Editing a nanobody against Gar1

The surface this nanobody covers is a patch of strands and loops where tyrosines and aliphatic side chains lie among charged residues and exposed backbone. It belongs to the H/ACA RNA-protein complex protein Gar1 from Candidatus Marsarchaeota group 2. Nothing here is measured; every structure and outcome is predicted.

Target sequence: MRKLGKVLHYSKVSKRLIVKSKEADPVRGYVADKTGYIIGKVDEVFGPTGEPYFAIKPYSKIEPTKYLGEEVFLVPYSEQKGETRKGSRKASLRAGRKSSR

Starting nanobody, numbered sequentially rather than by an antibody scheme: QVQLQESGGGLVQAGGSLRLSCAASGNLNRIGRMGWYRQAPGKERELVAGIFFSGDTNYADSVKGRFTISRDNAKNTVYLQMNSLKPEDTAVYYCAVQLLRYGDDGGSDDYWGQGTQVTVSS

Structure prediction before any mutation:
């Protein structure tokens, strides 16, 4: 798992944890806490390509305010699954839309 | 609908080694993470080691360099090799599995084994 960044904010309107990251690669995947417990997944990547924001959809049983100011970690989608690569494509499309047109 | 069977616990002298095994069976559709936790008398359950579906691992600081987690994907079995055991490692060791649900809301289901006693005598 690789460091994503600290949680800045939990939006009660969108029900997302917001992380500002120095990771410029908009890779989609699961998000884990410092103990490795998977707490949710990347829903959206937005903002500047150099320091994007990651919107994380936490699982419903997760207490999101527990994570304010905490480091969270990205676990990219990989070999084990019935899950497709749609997460990576979705992140790429949003980054691409920002740059062209 | 998931069953976890731990084995390999027991009594060992300080400095010795043990190898724990956890075989998972049942509906194992999407394993996100498998791991080991421990609980000593009067203490809260704590992480020991975990392994993600990706093969990435993480360890508690107290066991780093002494314990090694590994996985046999064909058998859905995770192992904990415990070397240089100390009396402070005495605890009930629990295997845990985090399954990830499909769908937009996502979610996970957590399953725990019954635990296996590890006792390290001085």
């Amino acid at each position: 798992m690789r460091k994503l960044g600290k949680v800045l904010h939990y939006s009660k309107v969108s029900k997302r944890l917001i992380v500002k990251s120095k990771e410029a690669d908009p890779v989609r995947g699961y998000v884990a806490d410092k103990t490795g417990y998977i707490i949710g997944k990347v829903d959206e990547v937005f903002g500047p390509t150099g320091e994007p924001y990651f919107a994380i959809k936490p699982y419903s049983k997760i207490e999101p305010t527990k994570y304010l100011g905490e480091e969270v970690f990205l676990v990219p989608y990989s070999e084990q699954k019935g899950e497709t690569r749609k997460g990576s494509r979705k992140a790429s499309l949003r980054a691409g839309r920002k740059s062209s047109r | 609908q998931v069953q976890l069977q731990e084995s390999g616990g027991g009594l060992v002298q300080a400095g010795g080694s043990l190898r724990l095994s956890c075989a998972a069976s049942g509906n194992l559709n999407r394993i996100g993470r498998m791991g080991w936790y421990r609980q000593a008398p009067g203490k809260e359950r704590e992480l020991v080691a975990g392994i993600f579906f990706s093969g990435d691992t993480n360890y508690a600081d107290s066991v780093k360099g002494r314990f090694t987690i590994s996985r046999d994907n064909a058998k859905n079995t995770v192992y904990l090799q415990m070397n240089s055991l100390k009396p402070e490692d005495t605890a009930v060791y629990y295997c845990a599995v985090q399954l990830l649900r499909y769908g937009d809301d996502g979610g996970s289901d957590d399953y725990w084994g019954q635990g296996t006693q590890v006792t390290v005598s001085s």

Problem: Suppose round 1 changes the binder's phenylalanine 53 to tyrosine and glycine 106 to tyrosine. Is that an upgrade for binding?

Solution: Yes, a predicted upgrade, and both edits are kept. In CDR3, Gly106 only grazes target Tyr59, whereas Tyr106 lies against target Lys41, Lys57 and Tyr59 and hydrogen-bonds to both lysines' backbones. The pose shifts, and position 53 in CDR2 gives up its packing, including on target Tyr30 and Val75. Tyr106 seems the likelier contributor, but neither edit is tested alone.

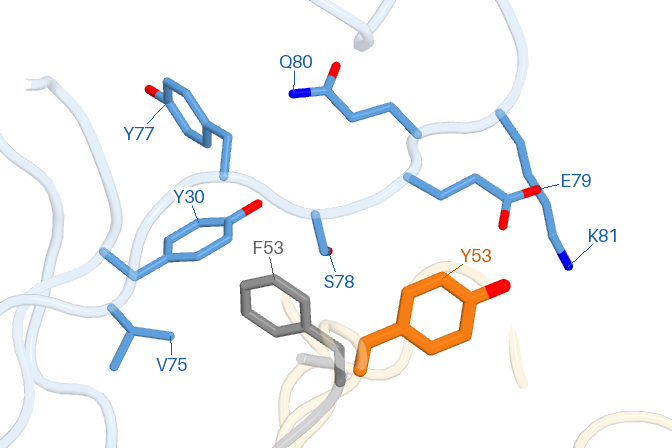
Phenylalanine 53 to tyrosine near target Tyr30, Val75 and Gln80, with the old side chain gray, the new one orange and target residues blue. The close-ups each come from a single predicted structure, whose polar contacts are dashed; the text follows the consensus of the predictions, so the two can differ.

Problem: In round 2, do glutamine 98 to alanine, leucine 100 to isoleucine and tyrosine 106 to glycine cost us anything?

Solution: Yes, much predicted binding is lost, and no reliable pose emerges. Beforehand, Gln98 rests on target Tyr37 and Ile38 and bonds to the latter's backbone, while Leu100 fits against target Tyr30, Ile38 and Tyr59. Removing two hydrogen-bonding side chains and reshaping a hydrophobic one probably undermines CDR3's grip.

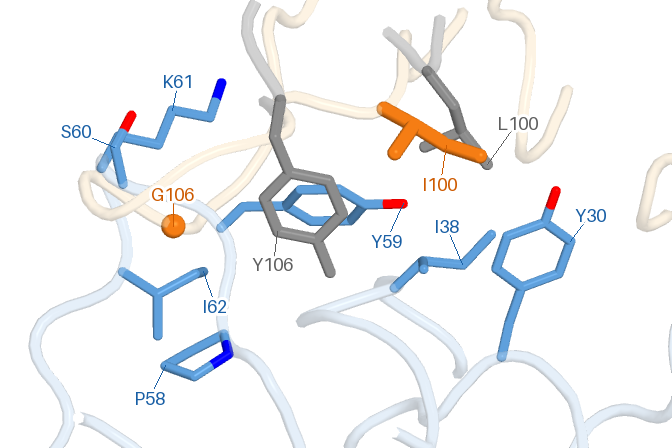
Tyrosine 106 to glycine and leucine 100 to isoleucine, overlaid on the earlier pose near target Ile38 and Tyr59.

Problem: Does the round 3 variant, aspartate 56 to serine with aspartate 109 to asparagine, lose affinity?

Solution: Yes, predicted affinity falls sharply. Ser56 in CDR2 gains a hydrogen bond to target Met1's backbone, position 109 in CDR3 still just brushes target Lys61, and the pose shifts. These contacts do not explain the loss, though removing two negative charges near a lysine-rich surface may matter.

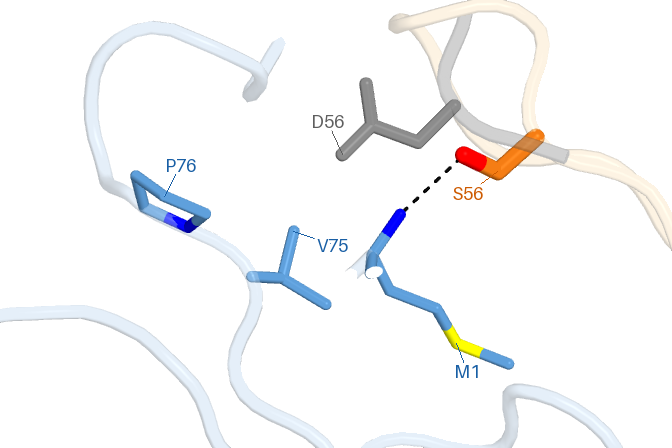
Aspartate 56 to serine near target Met1, Val75 and Pro76.

Problem: Weaker or stronger in round 4: the binder with leucine 100 to proline, tyrosine 106 to glycine and serine 108 to tyrosine?

Solution: Far weaker, by prediction, with no dependable pose. All three replaced CDR3 residues touch target Tyr59 in the best design so far. Proline restricts the backbone, glycine removes a ring and tyrosine adds bulk, so any of them could spoil that fit.

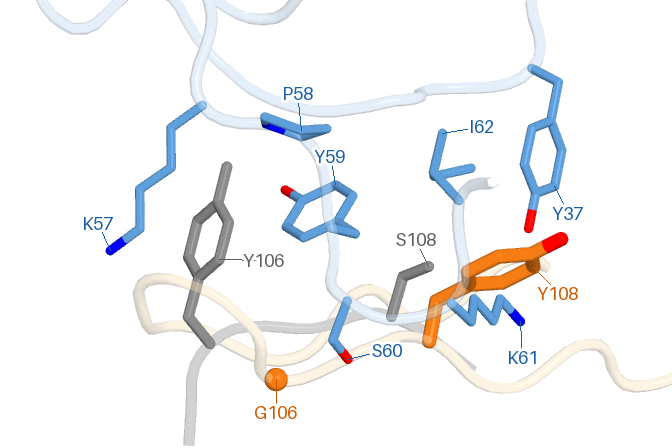
Serine 108 to tyrosine and tyrosine 106 to glycine, overlaid on the earlier pose near target Tyr59 and Lys61.

Problem: In what direction, if any, does round 5 move binding, with arginine 30 to tyrosine, asparagine 58 to glutamate and aspartate 110 to serine?

Solution: Steeply downward in the prediction, leaving the binder's placement uncertain. Arg30 in CDR1 has no stable contact to lose at this stage. However, Asn58 in CDR2 bonds to target Thr35's backbone, and Asp110 in CDR3 bonds to target Tyr37 and forms a salt bridge with target Lys61. Serine cannot supply that charge, which may be part of the cost.

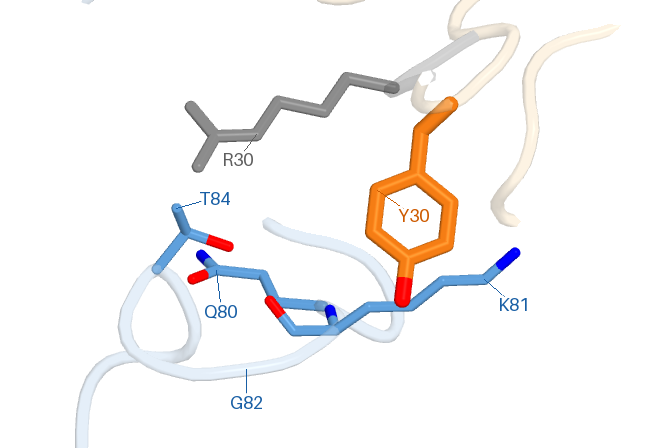
Arginine 30 to tyrosine, overlaid on the earlier pose near target Gln80, Lys81 and Gly82.

Problem: Suppose round 6 changes isoleucine 31 to glutamine and phenylalanine 52 to isoleucine. Is that an upgrade?

Solution: Yes, computed binding improves, and both edits carry forward. Gln31 in CDR1 bonds through its backbone to target Gln80, where isoleucine has no lasting contact. The smaller Ile52 in CDR2 keeps target Met1, Gly36 and Val75 but releases Ala32 and Ile38. As the pose shifts, binder Arg30 gains a backbone bond with target Lys81, and binder Arg33 trades two bonds to the target backbone for one to Thr35 and packing on Tyr37. The benefit may lie in this reseating.

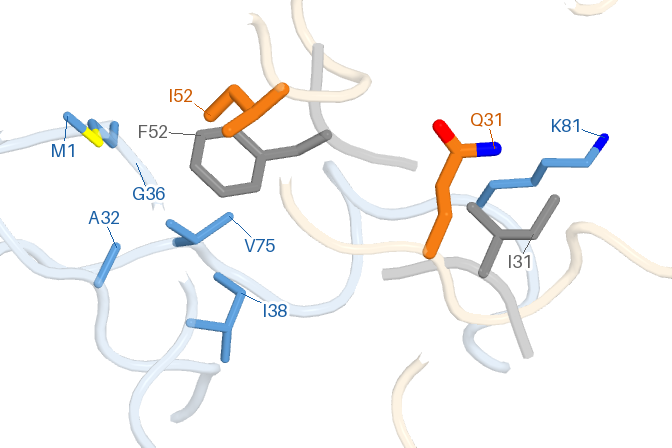
Phenylalanine 52 to isoleucine and isoleucine 31 to glutamine, with target Met1, Gly36, Val75 and Lys81.

Problem: In round 7, do tyrosine 53 to histidine, aspartate 56 to histidine and aspartate 109 to glutamine cost us anything?

Solution: Yes, modelled binding is lost. His53 preserves the packing Tyr53 now makes on target Gln80 and Lys81, His56 still holds target Met1, and position 109 stays marginal. Binder Arg30 loses its backbone bond with target Lys81. That could be responsible, as could removing the same two acids as in round 3.

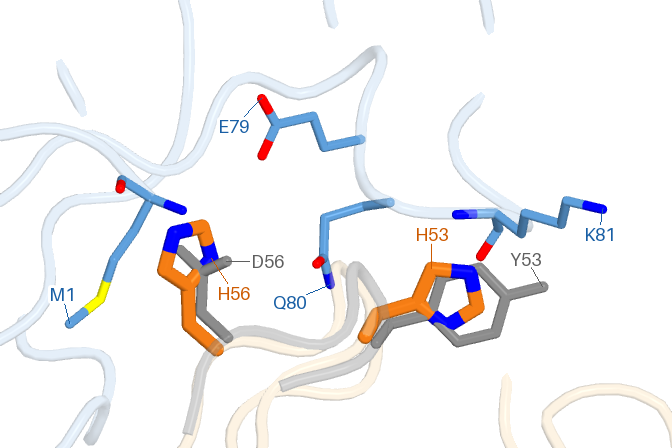
Tyrosine 53 to histidine and aspartate 56 to histidine, with target Met1, Gln80 and Lys81.

Problem: Does the round 8 variant, aspartate 56 to phenylalanine with glutamine 98 to tryptophan, lose affinity?

Solution: Yes, a large loss is predicted, without a trustworthy pose. Asp56 and Gln98 hydrogen-bond to the target backbone at Met1 and Ile38 respectively. Bulky rings plausibly cannot reproduce those close polar contacts.

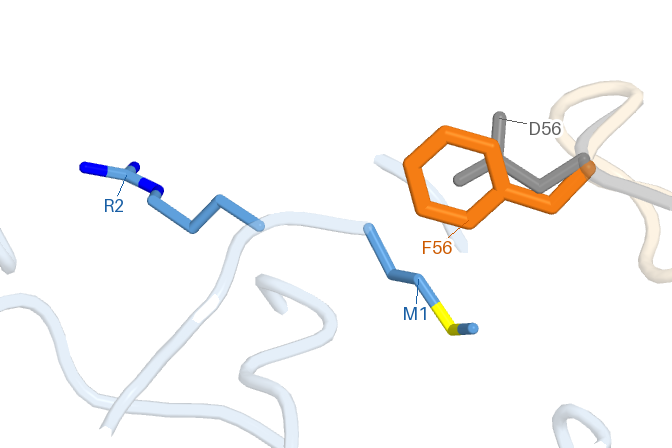
Aspartate 56 to phenylalanine, overlaid on the earlier pose near target Met1 and Arg2.

Problem: Weaker or stronger in round 9: the binder with glutamine 31 to isoleucine, tyrosine 53 to phenylalanine and serine 108 to glycine?

Solution: Weaker, as computed. Phe53 settles against target Tyr30, Val75 and Gln80, but Ile31 lacks the bond to target Gln80 and Gly108 has no hydroxyl for target Lys61. Binder Arg30 and Tyr106 also lose their bonds to target Lys81 and Lys41 respectively. Hydrophobic packing apparently does not repay the lost hydrogen bonds.

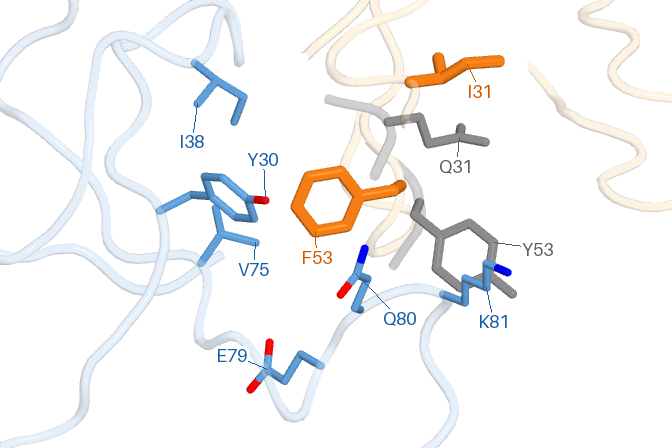
Tyrosine 53 to phenylalanine and glutamine 31 to isoleucine, with target Tyr30, Val75 and Gln80.

Problem: Which way, if any, does round 10 move binding, with glutamine 98 to arginine and tyrosine 106 to glycine?

Solution: Predicted binding moves downward, and the binder sits differently. Position 98 leaves target Tyr37 and Ile38 for Thr35 and Gly36, while position 106 drops from close packing and two bonds to the target backbone to glancing contacts. Arginine's new partners seem too little compensation.

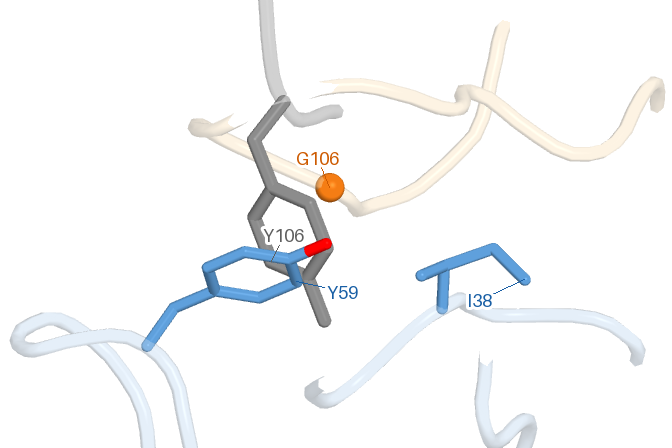
Tyrosine 106 to glycine near target Ile38 and Tyr59, with the old binder overlaid on the new pose.

Problem: Suppose round 11 changes leucine 28 to proline, tyrosine 53 to arginine and asparagine 58 to leucine. Is that an upgrade?

Solution: No, a large predicted downgrade. Arg53 gains a hydrogen bond to target Gln80 and a salt bridge with target Glu83. Yet Leu58 cannot keep asparagine's current bond to target Lys34, and binder Arg30 and Gln31 lose their backbone bonds to the target, perhaps because Pro28 constrains CDR1. A new salt bridge does not guarantee a better design.

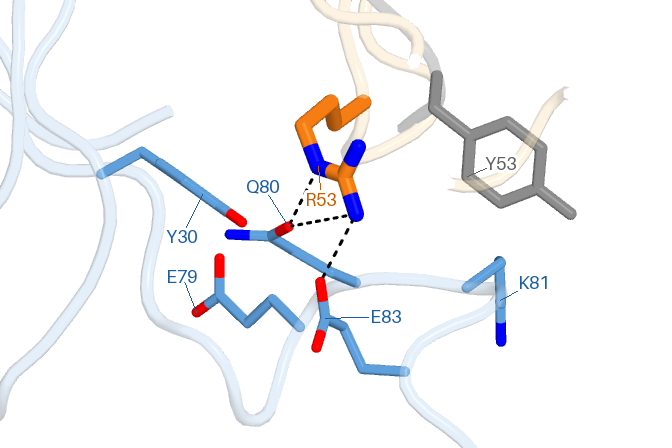
Tyrosine 53 to arginine near target Tyr30, Gln80 and Glu83.

Problem: In round 12, do arginine 33 to serine and serine 108 to aspartate cost us anything?

Solution: Yes, expected binding drops greatly, and the complex has no clear arrangement. Arg33 in CDR1 spans target Thr35, Gly36 and Tyr37, probably beyond serine's reach. Aspartate might attract target Lys61, but could also disturb the fit Ser108 has against target Tyr59.

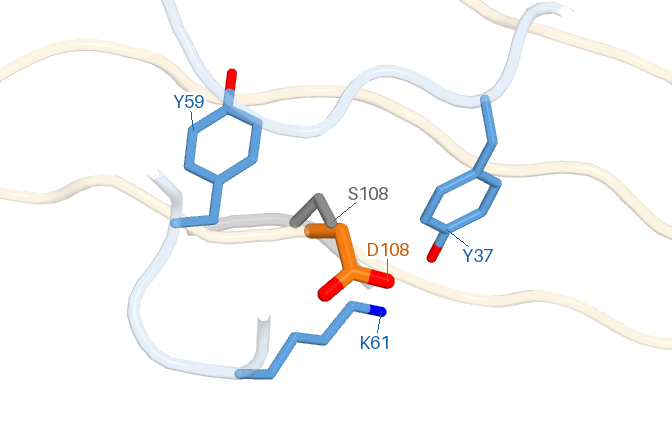
Serine 108 to aspartate, overlaid on the earlier pose near target Tyr37, Tyr59 and Lys61.

Problem: Does the round 13 variant, serine 54 to aspartate with glutamine 98 to isoleucine, lose affinity?

Solution: Yes, computed affinity falls a long way, and no convincing pose is found. Ser54 in CDR2 skims target Glu79, so an acid there may be repelled. Isoleucine also lacks the amide with which Gln98 bonds to target Ile38's backbone.

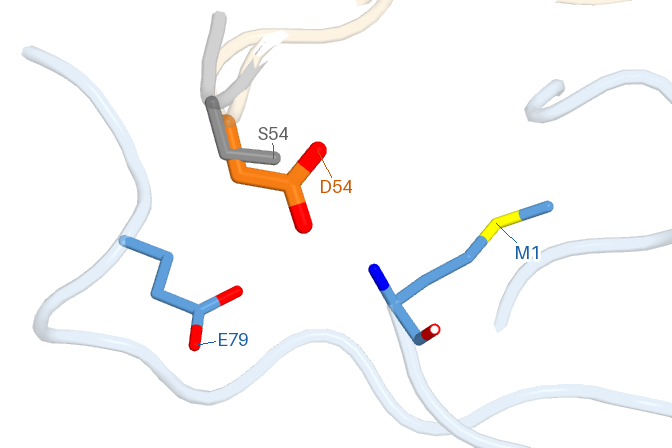
Serine 54 to aspartate, overlaid on the earlier pose near target Met1 and Glu79.

Problem: Weaker or stronger in round 14: the binder with leucine 28 to tyrosine and arginine 33 to lysine?

Solution: Much weaker in the model, with the pose unresolved. Leu28 hardly meets target Lys81, whereas Arg33 bonds to target Thr35 and lies on Gly36 and Tyr37. Lysine keeps the charge, so arginine's flat, hydrogen-bonding tip may be what counts, although Tyr28 could also be at fault.

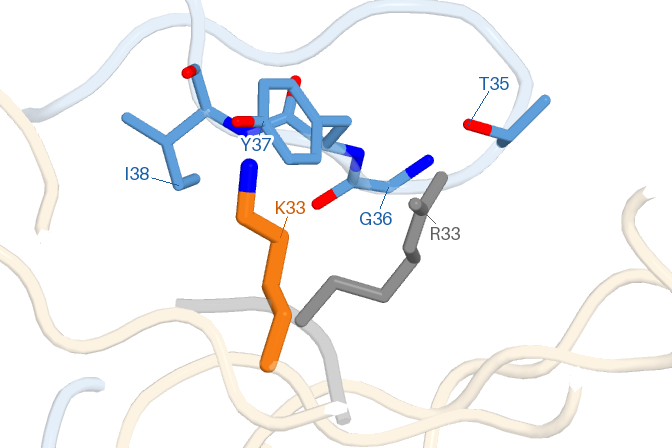
Arginine 33 to lysine, overlaid on the earlier pose near target Thr35, Gly36 and Tyr37.

Problem: In what direction, if any, does round 15 move binding, with leucine 28 to isoleucine, asparagine 58 to tryptophan and aspartate 105 to glycine?

Solution: Upward, by prediction, and all three join the best design so far. Trp58 gives up asparagine's bond to target Lys34's backbone and lays its broad ring against target Lys34 and Thr35. Neither Ile28 nor Gly105 in CDR3 holds a steady contact. The new packing is a plausible cause, but indirect effects on the loops remain possible.

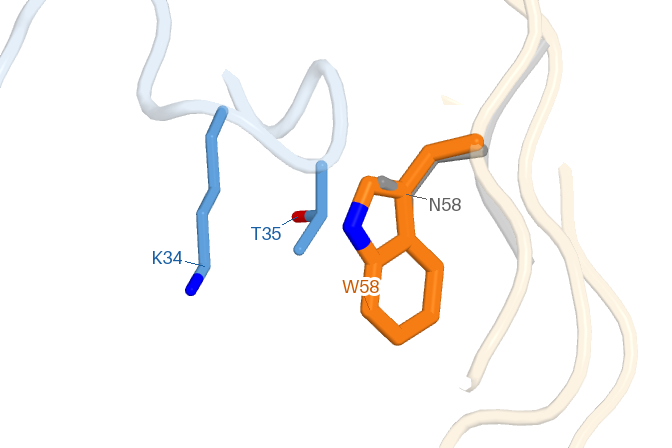
Asparagine 58 to tryptophan beside target Lys34 and Thr35.

Problem: Suppose round 16 changes arginine 30 to glutamate and tyrosine 106 to histidine. Is that an upgrade?

Solution: No, a predicted downgrade. Binder Arg30 now sits near the like charge of target Lys41, but also forms a salt bridge with target Glu83 and a backbone bond with target Lys81. Glu30 keeps a bond to target Tyr30 and loses those two links. His106 bonds through its backbone to target Ser60 and retains none of tyrosine's contacts. Either edit could explain the decline.

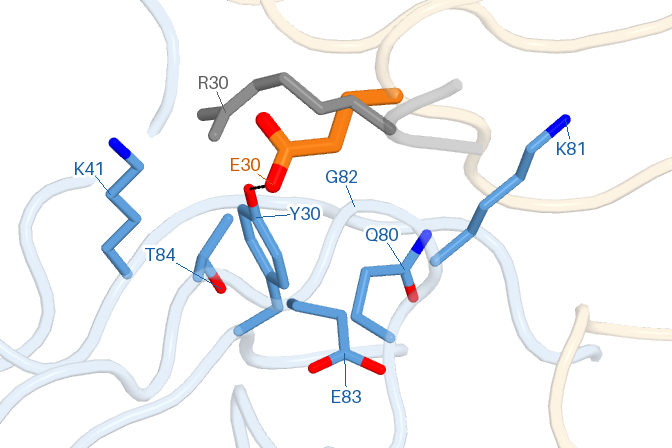
Arginine 30 to glutamate near target Tyr30, Lys41, Lys81 and Glu83.

The best design overall comes from round 15 and is predicted to bind far better than the start, with a confidently modelled interface. Its new residues are Ile28, Gln31, Ile52, Tyr53, Trp58, Gly105 and Tyr106.

Final sequence: QVQLQESGGGLVQAGGSLRLSCAASGNINRQGRMGWYRQAPGKERELVAGIIYSGDTWYADSVKGRFTISRDNAKNTVYLQMNSLKPEDTAVYYCAVQLLRYGDGYGSDDYWGQGTQVTVSS

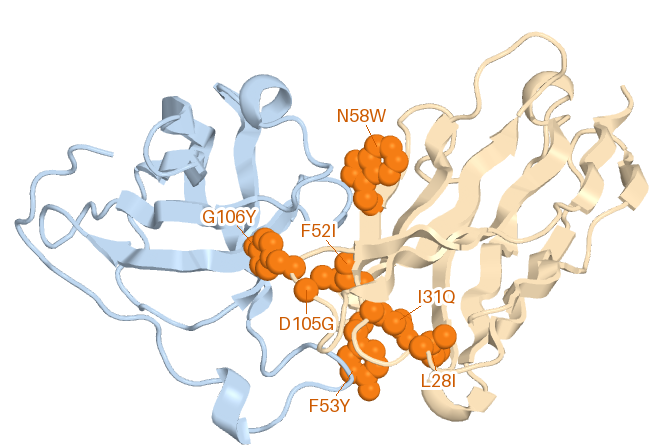
The whole final complex, with the target pale blue, the binder pale orange and side chains that differ from the start as orange spheres.

Because every round combines edits, what Gar1 wants at any one binder position is an inference. In CDR3, the predictions favor an amide at 98 for target Ile38's backbone, leucine at 100 against target Tyr30, Ile38 and Tyr59, and tyrosine at 106 reaching the backbones of target Lys41 and Lys57. A small serine at 108 and an acid at 110 suit target Lys61 and the neighboring tyrosines.

In CDR1, they favor arginine at 30 for target Tyr30 and Glu83, glutamine at 31, and arginine at 33 along target Thr35 to Tyr37. In CDR2, they favor isoleucine at 52 and aspartate at 56 by target Met1, tyrosine at 53 on target Gln80 and Lys81, and tryptophan at 58, which shares target Thr35 with framework Leu47.

The predictions argue against replacing binder Gln98, Tyr106 or Arg33, even with a similar residue, against removing the acids at 56 and 109 together, and against gaining new contacts at the expense of CDR1's backbone hydrogen bonds to the target.